User: An aspartate sits in a loop near the C-terminus of this target, a deazaflavin-dependent oxidoreductase of the nitroreductase family from Chloroflexota. How does a nanobody fare against this protein?

Target: MWFNPIITELLRSPFHAFISKNMMLITFTGRKSGKSFTTPTNYVRDGEDLFVISYRHRTWWKNLRDGAPVTMRLAGKDCAGIGQVFEDDRSVTDNLLAYLEKVPQVAKYMQVRLDPAGLPELEDVARAARDKVVVRIQVDRKEA

Starting nanobody: EVQLVESGGGLVQAGGSLRLSCVASGITSRLNRLAWYRQPPGNERDWVATIVNTLTASADSVKGRFTVSRDNAKNTLYLQMNSLEPEDTATYYCWDRKRKIWGQGTLVTVSS

In silico complex, binder last:
Amino acid sequence: MWFNPIITELLRSPFHAFISKNMMLITFTGRKSGKSFTTPTNYVRDGEDLFVISYRHRTWWKNLRDGAPVTMRLAGKDCAGIGQVFEDDRSVTDNLLAYLEKVPQVAKYMQVRLDPAGLPELEDVARAARDKVVVRIQVDRKEA
Amino acid sequence: EVQLVESGGGLVQAGGSLRLSCVASGITSRLNRLAWYRQPPGNERDWVATIVNTLTASADSVKGRFTVSRDNAKNTLYLQMNSLEPEDTATYYCWDRKRKIWGQGTLVTVSS
């Protein structure tokens, strides 16, 4: 696992300081193949939902289109959920803004400046959003 | 073997409502990972809504108008469709993602 190129790339990314704090395993099914895939990913909690940011050029998030069922190993528990993907520039910008308001310390790694009130500068967020997608996951706290 | 059978389609005027049903036969222990898709005439199948346990998600085009639900005692998935528009005209399909089974579909026609 530690030598998996995907995990190594995530740990070397601008998000590495944040990645070490909140990690989960997410399992999803390929839409056409029906095969299960499991990958570690970092997340930020927003109420009952989770945010996951991915670079747009990665392929794993494409399997979460169309309200895909997922399971997760989250804080030591197995949970069920529904994933949705935000791909268009407006939706990614809006969701990335909400994300960075929760973890402003990550903004510098995306070259996003903070204004005097500590909020992300919208123009910088819009630029950062162009190469990213946002996965939002609803989590069912009841056991599967 | 599990089969999915949709019903409840028909002709309705714009602004109207319909409730679709998808009955699973061959009995599974739980209908907990099901989805509705639709195929407009001459187009590909598009996702409409998904239910996982008690959670639901819907495509933006139907959010607020369509509600997915289920009754496990009847092995039935429902799609309540309100404020129908001509663009909602399609054959609606039930999909079991885990078992990779489609139903045969039910036609909904929304007239202007």

Advisor: The starting nanobody has no reliably modelled pose, so its residues have no dependable contacts. All structures and outcomes here are a structural model's predictions, plausible but unverified by measurement. Numbering runs sequentially along each chain, without an antibody scheme, and mutations always refer to the nanobody.

User: What does A57→V do in CDR2?

Advisor: It ranks worse than the start. The pose stays uncertain, so no contact explains why.

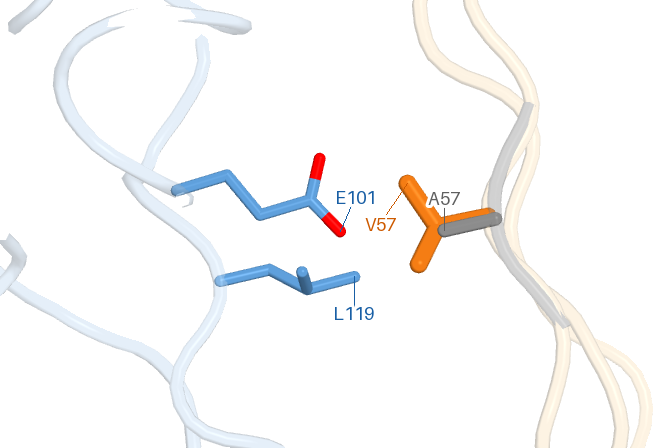
A57→V near target E101 and L119, with the old side chain gray, the new one orange and target residues blue. Each close-up shows one of several predicted models, with close polar atoms joined by dashes; some don't hold up in repeat predictions, and the text doesn't count them.

User: And L55→Q/T56→W/A57→V, all in CDR2?

Advisor: The calculation disfavors it relative to the start. No clear pose emerges, and the three effects cannot be separated.

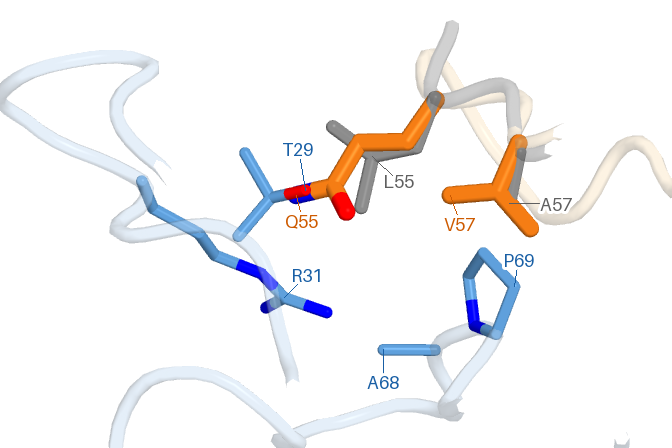
L55→Q and A57→V with target T29, R31, A68 and P69.

User: How about T50→S/N53→I in the same loop?

Advisor: That is a predicted loss. Trimming a threonine and replacing a polar amide with a hydrophobic group leave the placement unresolved.

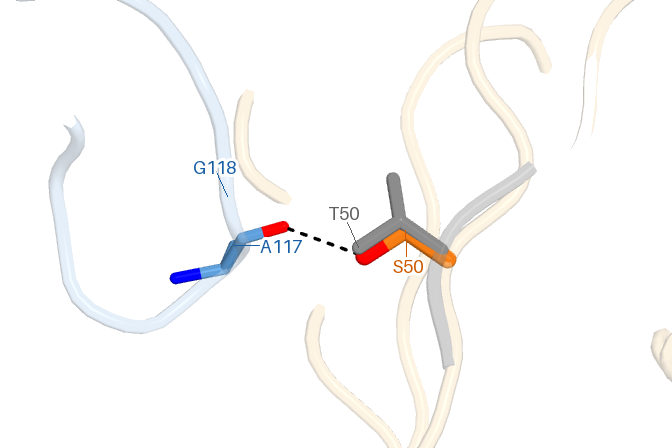
T50→S with target A117 and G118.

User: What comes of N53→R/L55→I/S58→Y?

Advisor: This candidate is inferior to the start by the score. It brings a positive charge and an aromatic ring to CDR2, but no trustworthy contacts.

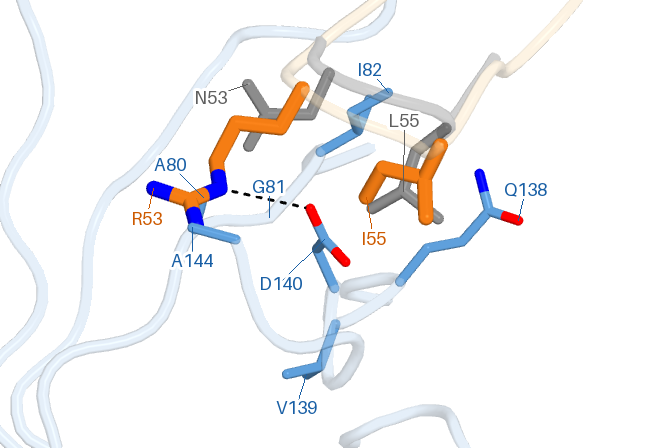
L55→I and N53→R with target A80, I82, Q138 and D140.

User: And N32→D/N53→K/T54→G, spanning CDR1 and CDR2?

Advisor: The set is expected to hurt. Without a settled pose, neither the new charges nor the flexible glycine can be singled out.

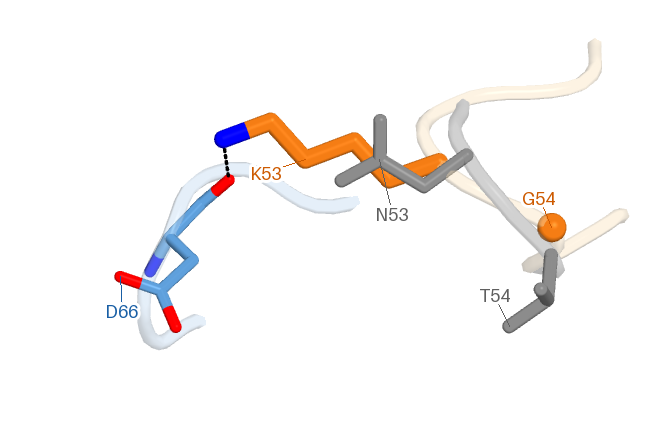
N53→K and T54→G with target D66.

User: What about T50→I/A57→D?

Advisor: It ranks worse, again with no credible interface. The start remains the running best.

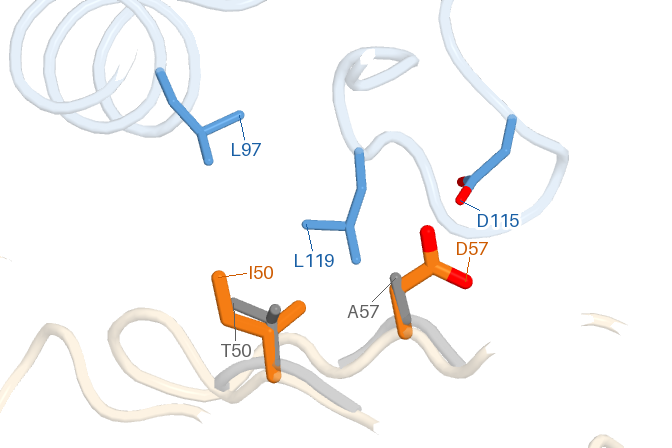
A57→D and T50→I with target L97, D115 and L119.

User: How does T50→F fare alone?

Advisor: The ring is disfavored by the calculation. The model still cannot place the nanobody, so the cause is unclear.

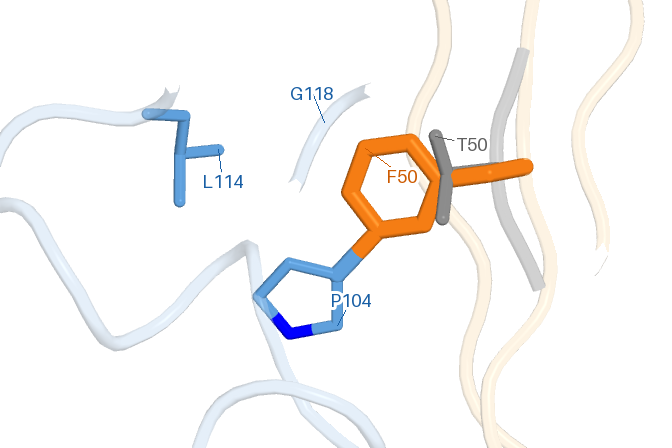
T50→F with target P104, L114 and G118.

User: And T54→R, also in CDR2?

Advisor: It gives a large predicted gain and becomes the running best. The nanobody now has a defined pose, in which R54 forms a salt bridge with the target's loop aspartate, D140. This lone mutation earns the credit, probably because its long, positive side chain reaches the carboxylate and anchors CDR2.

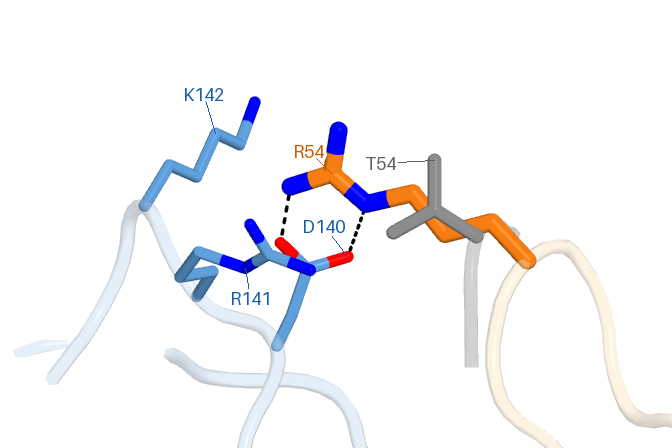
T54→R with target D140, R141 and K142.

User: What does R33→K/R54→Q/A57→H do to that design? Besides the salt bridge from R54, R33 in CDR1 rests on target P69, and A57 on target I82.

Advisor: It ranks far worse, and the pose becomes uncertain. Neutral glutamine cannot form a salt bridge, and histidine may crowd I82, but no single cause is isolated.

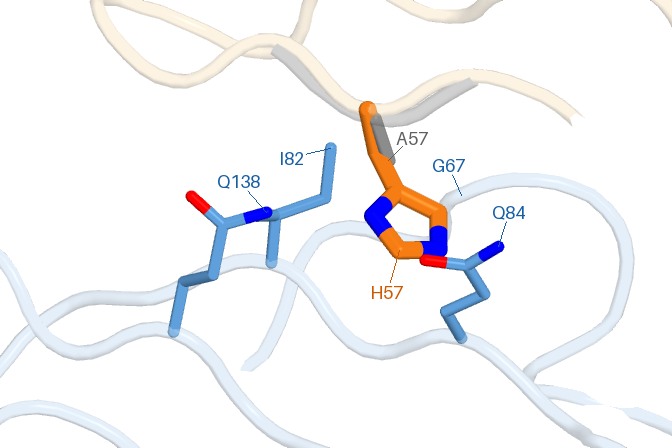
A57→H with target G67, I82, Q84 and Q138.

User: What about A57→V on the running best, where the alanine touches target I82?

Advisor: The predicted loss is large, and the defined pose disappears. Valine adds just two methyl groups, which suggests that there is little spare room against I82.

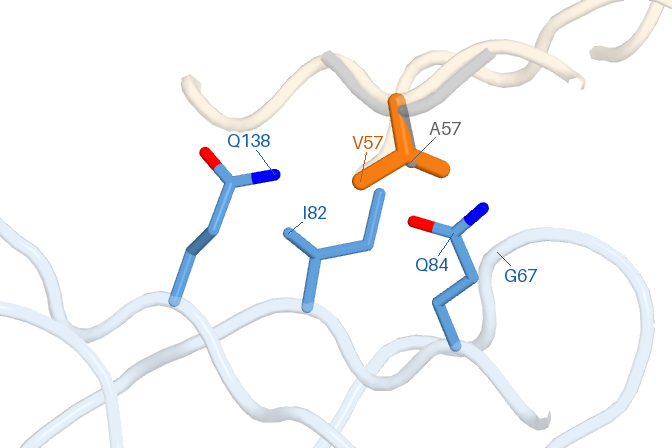
A57→V with target G67, I82, Q84 and Q138.

User: And K98→I in CDR3, where the lysine makes no consistent target contact?

Advisor: It is expected to hurt greatly, leaving no reliable pose. The contacts do not explain this, though an effect on the shape of CDR3 is possible. K98 stays.

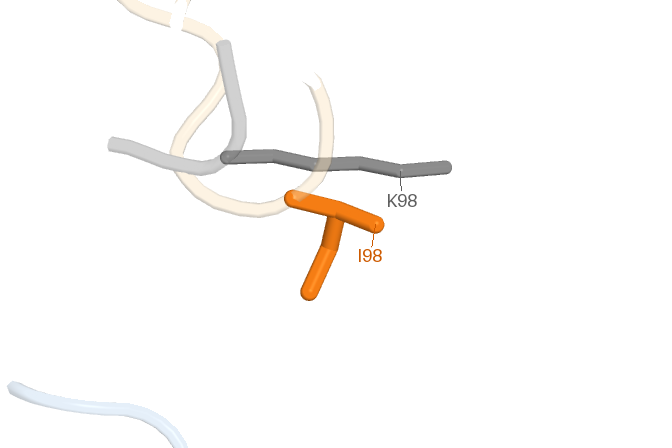
K98→I, with no target residue close enough to draw.

User: How does R97→Y/R99→S fare in CDR3? R97 lies against target R31, A68 and P69, close to the like charge of R31, and hydrogen-bonds to the target backbone at N63 and R65. R99 has no lasting contact.

Advisor: The pair is superior by the score and joins the running best. Y97 packs against target P69, while S99 stays uninvolved. Relieving repulsion from R31 may outweigh the lost hydrogen bonds, although neither mutation appears alone.

The interface also shifts. The nanobody's framework W47 trades target Q84 for G67, and its Y37 lets go of target D66. Its T50 gains a hydrogen bond to the G67 backbone, and its N53 gains one to D140.

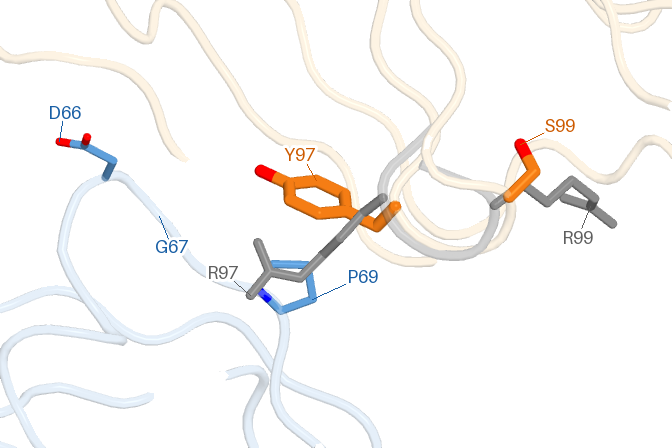
R97→Y and R99→S with target D66, G67 and P69.

User: What about R33→F/L34→M/N53→K? R33 now only grazes target P69, L34 has no regular target contact, and N53 has that bond to D140.

Advisor: The calculation favors this candidate, so all three mutations carry forward. F33 lies against target P69 and A80, K53 against target A80 and D140, and M34 makes no steady contact. The nanobody's R54 also no longer has its charge close to that of target K142.

A phenyl ring plausibly suits the nonpolar proline and alanine better than arginine does. Lysine may suit the nearby acid, though it forms no salt bridge. The credit belongs to the set, especially as N53→K also appears in an earlier, disfavored combination.

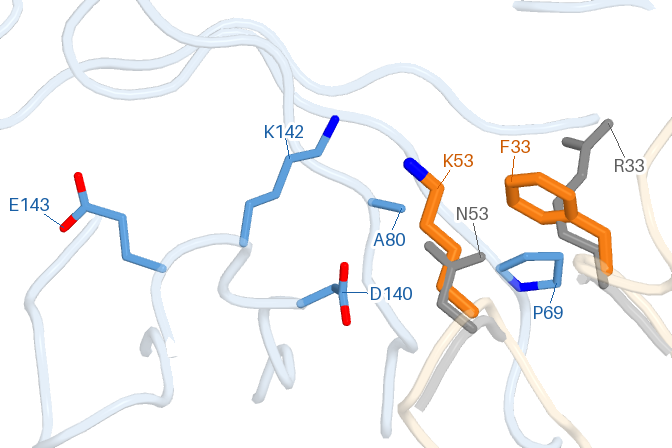
N53→K and R33→F with target P69, A80, D140 and K142.

User: And F33→L/V52→W/T56→F? F33 covers target P69 and A80, V52 touches target P69 and I82, and T56 makes a backbone hydrogen bond to target Q138.

Advisor: It is far inferior to the running best by the score, with no dependable pose. Tryptophan may be too large for the valine's space, and leucine may cover the proline less well. Any of the three mutations could be responsible.

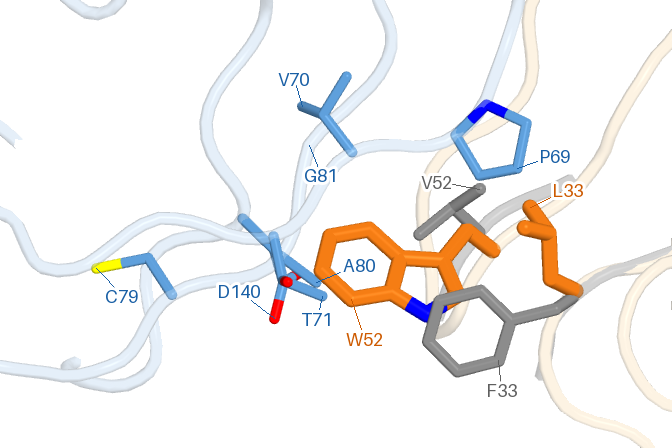
V52→W and F33→L with target P69, A80, G81 and D140.

User: What does T50→I/R54→E/L55→A do? T50 bonds to the target's G67 backbone and touches G67 and I82. R54 pairs with target D140 and leans on K142, while L55 contacts target G81, I82, Q138, V139 and D140.

Advisor: The calculation strongly disfavors it, and the placement becomes unresolved. Glutamate would face a like charge at D140, isoleucine lacks threonine's hydroxyl, and alanine gives up much of leucine's packing surface. Each is a plausible contributor.

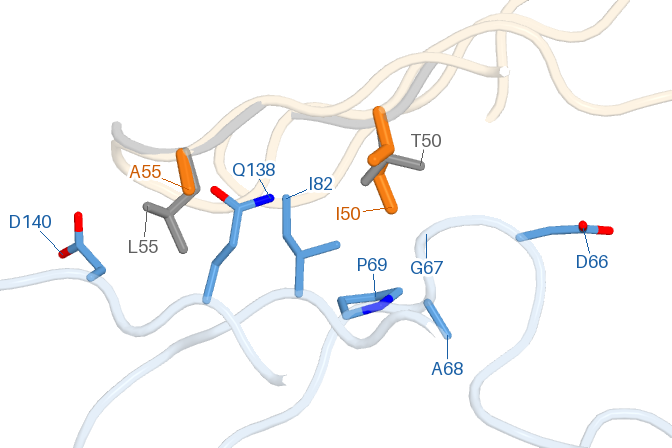
L55→A and T50→I with target G67, I82, Q138 and D140.

User: How about L55→W/Y97→V, with L55 in that same patch and Y97 on target P69?

Advisor: A large predicted loss follows, and the model cannot settle on a pose. Tryptophan may overfill the leucine's space, or valine may fall short of the proline. Neither mutation is kept.

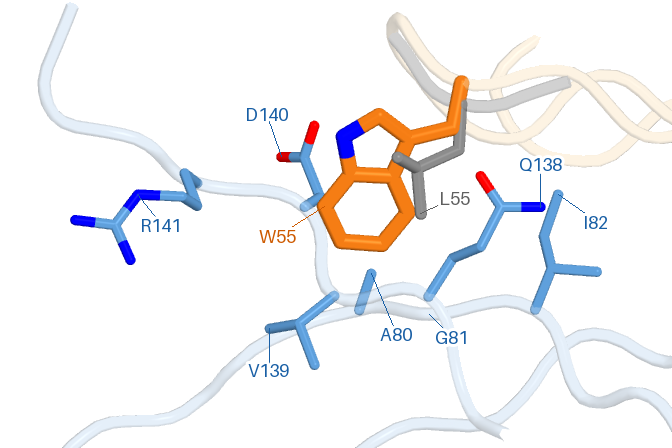
L55→W with target G81, I82, Q138, V139 and D140.

User: Which design is best overall?

Advisor: The one carrying R33→F/L34→M/N53→K/T54→R/R97→Y/R99→S. It ranks far better than the start, and its interface is predicted with confidence.

Final nanobody: EVQLVESGGGLVQAGGSLRLSCVASGITSRLNFMAWYRQPPGNERDWVATIVKRLTASADSVKGRFTVSRDNAKNTLYLQMNSLEPEDTATYYCWDYKSKIWGQGTLVTVSS

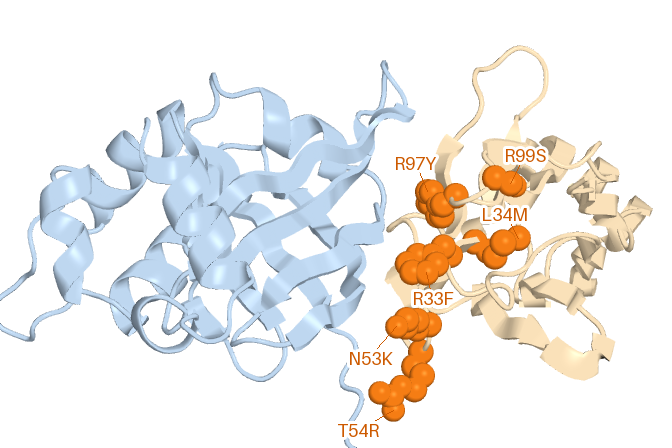
The whole final complex, with the target pale blue, the nanobody pale orange and side chains that differ from the start as orange spheres.

User: What does this target want from a binder?

Advisor: The predictions favor an interface led by CDR2, with arginine at binder position 54 pairing with target D140. That is the only gain traced to a single mutation. Beside it, K53 lies against target A80 and D140.

On the target's strands, they favor nonpolar side chains of fitting size. The binder's aromatic F33 and Y97 pack on P69, V52 spans P69 and I82, L55 sits against G81, I82, Q138 and V139, and small A57 meets I82. Hydrogen bonds complete the fit, from binder W47 and T50 to the target backbone at D66 and G67, and a backbone bond from binder T56 to target Q138.

The clearest things to avoid in the binder are valine at 57 and isoleucine at 98, each disfavored alone. Evidence from combined mutations also argues, less firmly, against a neutral or acidic residue at 54, tryptophan at 52 or 55, alanine at 55, smaller aliphatic replacements for the rings at 33 and 97, and a positive charge beside target R31.